Scientist: The target is a fungal single-stranded DNA-binding protein: MTLVGRLGADPELTDTGKGQVIKYVVGTSYGPKENRQTSWFRVASFAPEGSPQRDLVMGLTKGTLVYLEGDATMRTYEDSDGKKQSSLSLVQTKVEVLKRPQPKEEEIAPEAANA

The starting design is a 94-residue minibinder: SRRKRRFVRRATRAFRRNGMSRRNARRLAELIWDRPGAAVRFLQRYGVRNLSSNARRRLRAMFSLMRGGRLSEENLQIVVDHLMRKARRRARNQ

A model of the two together, with the target as the first chain:
Amino acid sequence: MTLVGRLGADPELTDTGKGQVIKYVVGTSYGPKENRQTSWFRVASFAPEGSPQRDLVMGLTKGTLVYLEGDATMRTYEDSDGKKQSSLSLVQTKVEVLKRPQPKEEEIAPEAANA
Amino acid sequence: SRRKRRFVRRATRAFRRNGMSRRNARRLAELIWDRPGAAVRFLQRYGVRNLSSNARRRLRAMFSLMRGGRLSEENLQIVVDHLMRKARRRARNQ
């Protein structure tokens, strides 16, 4: 499975007892702004410490646009409102950075709006 | 088709912004839609001989994403910029 999307948060490194895994989420959006749809993918990377893919993944930040290849499993469920929710879990085989985000503007946040 | 015409217009613009002539950009955009394998061979003329089979596979996968209608025009431009940057870098290393 292949996709283009943006990270929803910085990746998190976790020890599993048998090795390390890096987890992140990637959102893909399409459609017009007034009816935009976003699909979220949970991604796991098992790239070994010291490998180029490990370094690349640990350097990803929220908002980074990436090209992603991975093996996928689709899970669906209904929330408390009866709406179908979809969750796709991916095991990463390759990631490439397409565009890094601009400098953070939310750090000037609410009181900076008057400055 | 309407979808093909919209894709070709957007992709042509994106390739032109990377320095490709209008004629070549349009031809490549049409090939991506109609015959992605020929599109790979066409793009190789622009920068790189002897792409590995894995590099060709990845390029075809990116073409499929571009034509699939799931990229905004902004993201389509970003993908094209990425492809052209890689092609230019490879041409310099020959």

Where does it sit?

Colleague: Across the target's strands. Binder helix 4 sets M62 and L65 against target Y67, with R57 and R58 pairing with E69. On helix 5, I78 meets target L65, L98 and K99, while H82 and K86 engage E96. The structures and binding changes here are all computed predictions, not measurements.

Scientist: What does the swap L83F do?

Colleague: It gives a predicted loss. Neither side chain holds a steady target contact from this helix 5 position. Binder L65 newly touches target V4, but the contacts don't explain the decline.

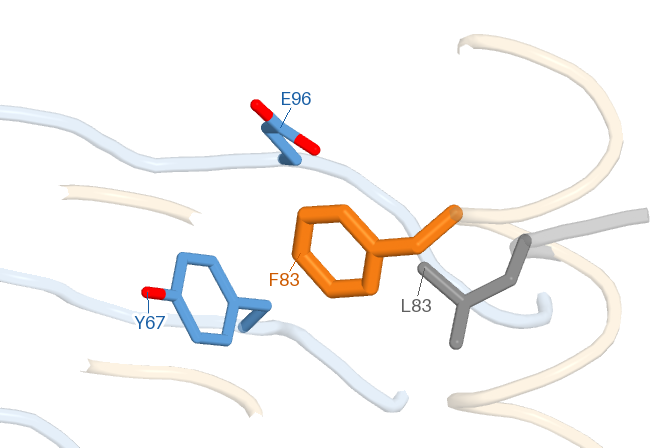
Binder swap L83F near target Y67 and E96, with the old side chain gray, the new one orange and target residues blue. Each close-up shows one of several predicted models, with close polar atoms joined by dashes; some don't hold up in repeat predictions, and the text doesn't count them.

Scientist: And R67F, on helix 4?

Colleague: A large predicted loss. The arginine has no stable contact to give up, yet the variant cannot be placed reliably, so the cause is unclear.

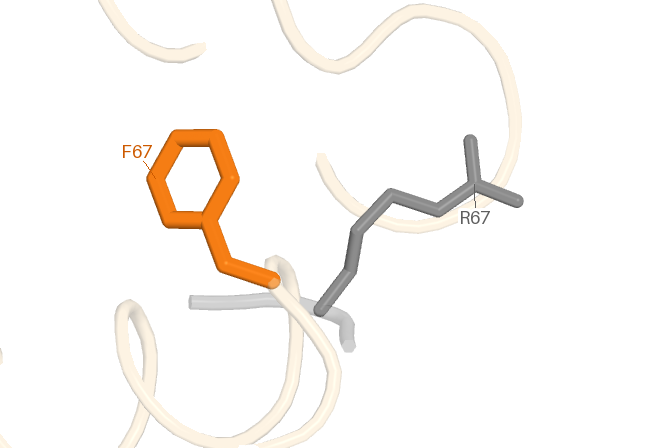
R67F laid onto the baseline pose, with no target residue close enough to draw.

Scientist: How does A61Q fare?

Colleague: Predicted binding weakens. On helix 4, alanine only grazes target T2 and Y67. Glutamine rests against T2, and binder L65 gains V4, but burying a polar amide without a hydrogen bond may cost more than that returns.

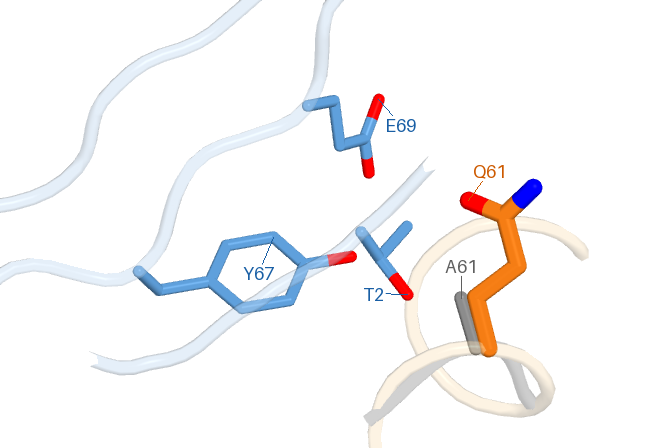
A61Q by target T2, Y67 and E69, with the old binder laid onto the new pose.

Scientist: What about A61V/R70Y?

Colleague: The predicted loss is large. Originally A61 skims target T2 and Y67, and loop residue R70 brushes S29 and Y30; the variant has no dependable pose. Branched valine might crowd the interface, but either swap could be responsible.

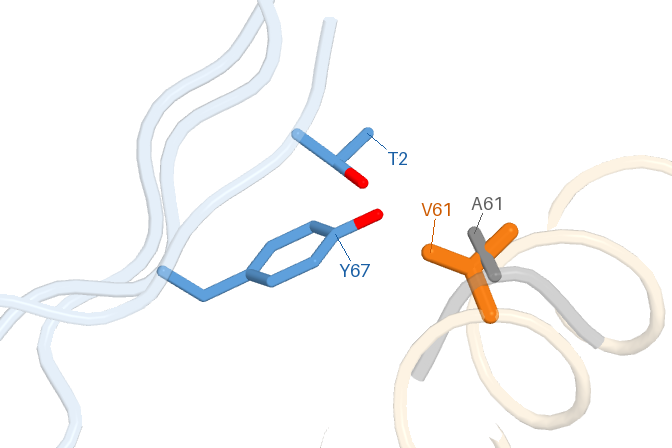
A61V beside target T2 and Y67.

Scientist: And R58E/K86R?

Colleague: Predicted binding drops sharply. Binder R58 lies against target Y67 and K94 and forms a salt bridge with E69, while K86 pairs with E96. The variant's placement is uncertain, though a glutamate facing E69 would plausibly turn attraction into repulsion.

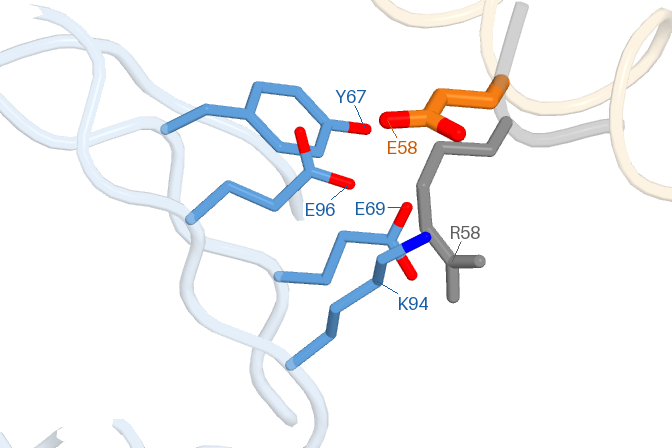
R58E among target Y67, E69, K94 and E96.

Scientist: What comes of L65V/H82Q?

Colleague: A heavy predicted loss, with no convincing pose. Binder L65 covers target T2, L3 and Y67, and H82 hydrogen-bonds to E96 while leaning on L98. Valine has less reach and glutamine lacks the ring, so either could loosen the fit.

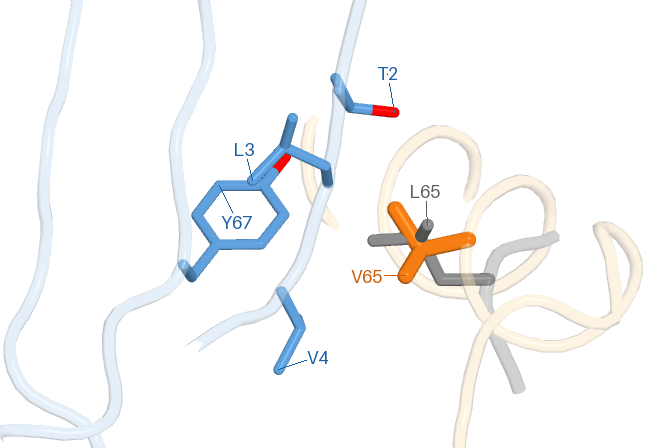
L65V facing target T2, L3, V4 and Y67.

Scientist: How about M62R/L65I?

Colleague: That brings a large predicted loss, and the binder finds no reliable position. Both original helix 4 residues touch target Y67. Arginine brings charge to a hydrophobic contact and isoleucine branches close to the backbone; their effects can't be separated.

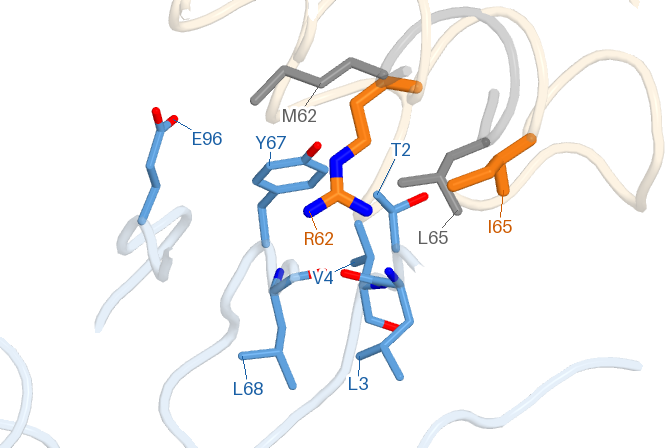
M62R/L65I laid onto the baseline pose near target T2, L3, V4, Y67, L68 and E96.

Scientist: And K86R by itself?

Colleague: A predicted loss. Lysine's salt bridge to target E96 dwindles to a glancing contact with arginine, suggesting that geometry matters as well as charge. The loss is smaller than with R58E/K86R, so R58E probably adds harm there.

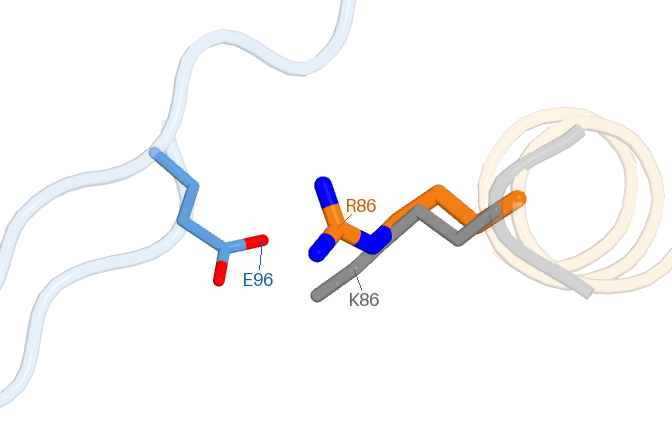
K86R next to target E96.

Scientist: What happens with L71Q, in the loop?

Colleague: Predicted binding is essentially unchanged. Glutamine lies against target V4 as leucine does, so a neutral polar group seems tolerated. Binder R58 shifts from target Y67 toward E69. The starting design remains the baseline.

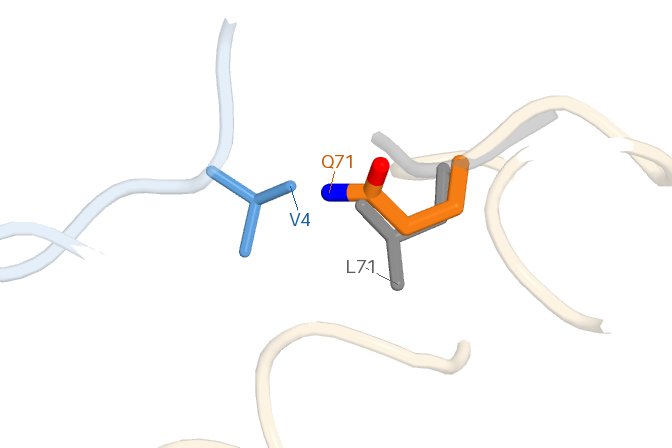
L71Q against target V4.

Scientist: And N75D, on helix 5?

Colleague: A predicted gain. Asparagine simply rests on target L65, whereas aspartate forms a salt bridge with target R6. The side chains are nearly the same size, so the added charge is the likely reason. This variant becomes the baseline.

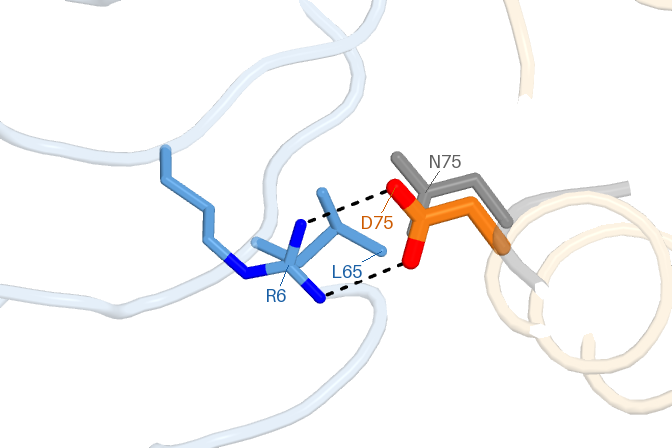
N75D with target R6 and L65.

Scientist: What does L71F do on that baseline?

Colleague: It produces a predicted loss. Phenylalanine keeps leucine's contact with target V4, and binder H82 adds packing against E96. The contacts offer no clear cause, though the rigid ring may suit the loop poorly.

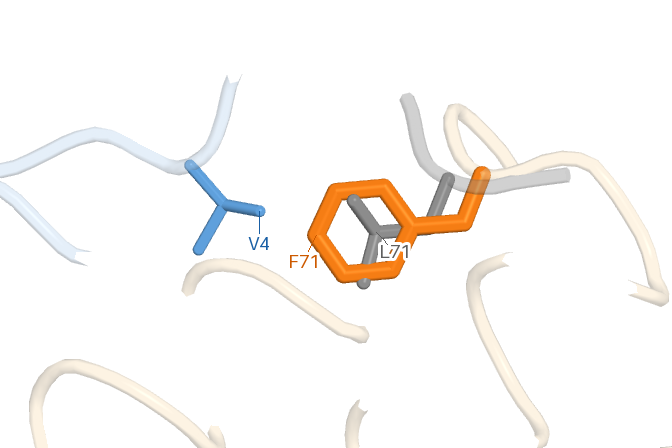
L71F beside target V4.

Scientist: And L83F, now with D75 present?

Colleague: This time the predicted loss is large. Position 83 makes no lasting target contact before or after. Binder R58 adds packing on target E69, which doesn't account for the drop.

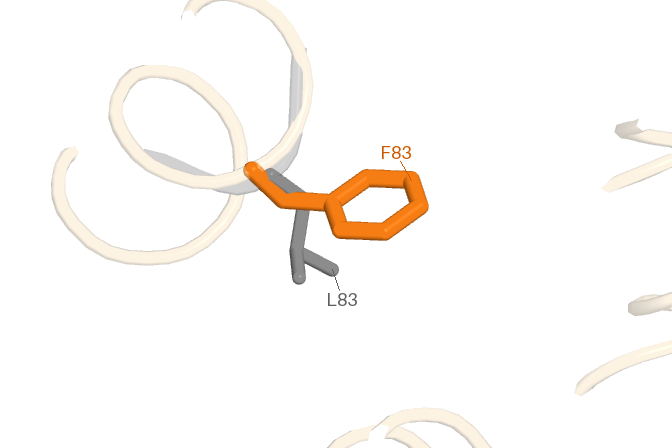
L83F, with no target residue within drawing range.

Scientist: What about R67F/L83F together?

Colleague: The pair yields a predicted gain and becomes the baseline. Neither old residue holds the target, but the pose shifts: binder F67 covers target T2, L3 and V4, and F83 lies against Y67 and E96. Helix 3 joins in, with P36 on target T2, V40 on Y67 and R41 bridging to E69, while binder R58 lets go of Y67, E69 and K94.

The rings may favor the new pose jointly, covering exposed strand surface. The credit belongs to the pair, since R67F alone appears only without D75.

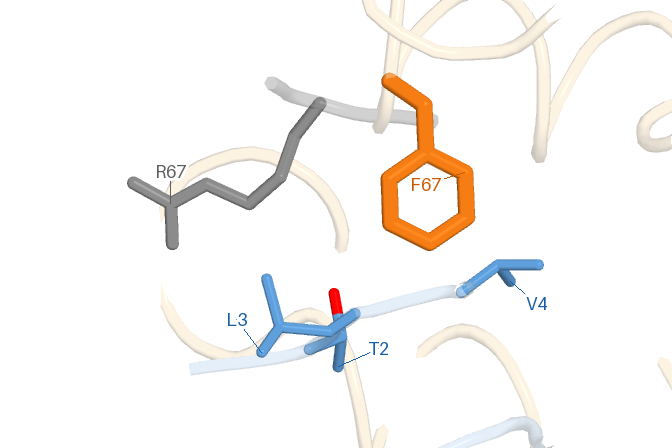
R67F by target T2, L3 and V4, with the old binder laid onto the new pose.

Scientist: From there, how does F67W/R70I do?

Colleague: It suffers a large predicted loss. Tryptophan retains target T2, L3 and V4 and also reaches Y67. Binder R70, which in this baseline hydrogen-bonds to and lies along target Y30, becomes an isoleucine that scarcely meets T28, S29 and Y30. The missing bond is a plausible cause, but tryptophan's bulk could contribute.

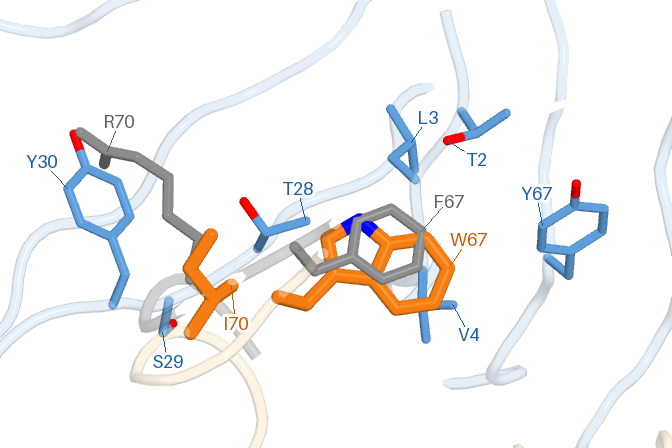
F67W/R70I near target T2, L3, V4, T28, S29, Y30 and Y67.

Scientist: And G37L/D75E?

Colleague: Predicted binding falls steeply, leaving no trustworthy pose. Binder G37, on helix 3, just skirts target T2, Y67 and E69, so leucine may lack room. D75 pairs with target R6 and touches target L65, and the longer glutamate could misplace that charge.

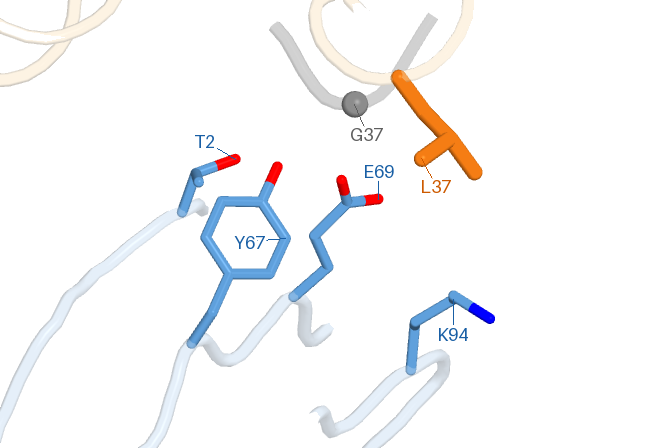
G37L near target T2, Y67, E69 and K94.

Scientist: What is the result of R70G/I78V?

Colleague: A large predicted loss, in a different pose. Glycine gives up arginine's hold on target Y30 and only grazes R36. Valine keeps target L98 but loses isoleucine's contacts with L65 and K99. Trimming either side chain could be to blame.

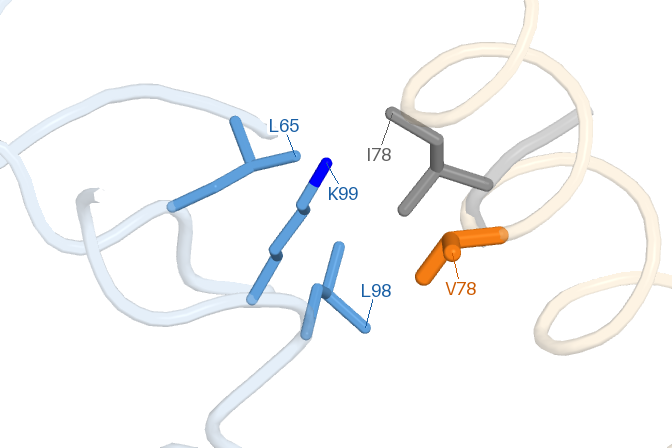
I78V with target L65, L98 and K99.

Scientist: And L71E?

Colleague: The prediction is a large loss. Leucine sits on target V4, while the glutamate variant has no settled placement. Similarly sized glutamine is tolerated on the starting design, so a charge against this hydrophobic residue is the likelier problem.

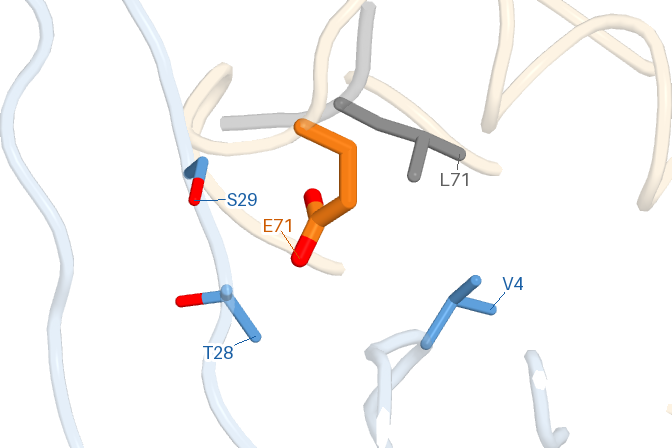
L71E near target V4, T28 and S29.

Scientist: Which design comes out best overall?

Colleague: The one carrying R67F/N75D/L83F, with a confidently modelled interface and a large predicted gain over the start: SRRKRRFVRRATRAFRRNGMSRRNARRLAELIWDRPGAAVRFLQRYGVRNLSSNARRRLRAMFSLMFGGRLSEEDLQIVVDHFMRKARRRARNQ

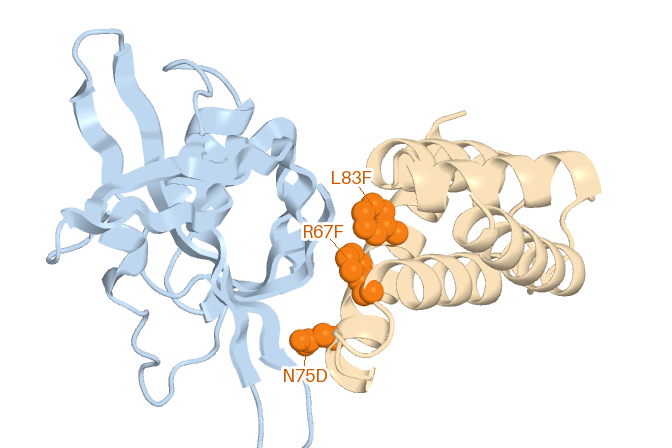
The whole final complex, with the target pale blue, the binder pale orange and side chains that differ from the start as orange spheres.

Scientist: So what does this target want from a binder?

Colleague: The predictions favor hydrophobic cover on its strands, edged by well-placed charges. Binder F67 and F83, introduced together, cover target T2, L3, V4 and Y67, helped by P36 and V40. Binder L71 and V79 meet V4, and I78 lies across target L65, L98 and K99. Around them, the favored partners are aspartate at 75 for target R6, arginine at 41 for E69, arginine at 70 for Y30, and histidine at 82 and lysine at 86 for E96.

They disfavor either phenylalanine alone in the backgrounds tried, an acid or an aromatic ring at 71, glutamine at 61 and arginine at 86. Enlarging G37 or F67, lengthening D75, and trimming R70 or I78 also look risky, though that evidence comes only from paired swaps.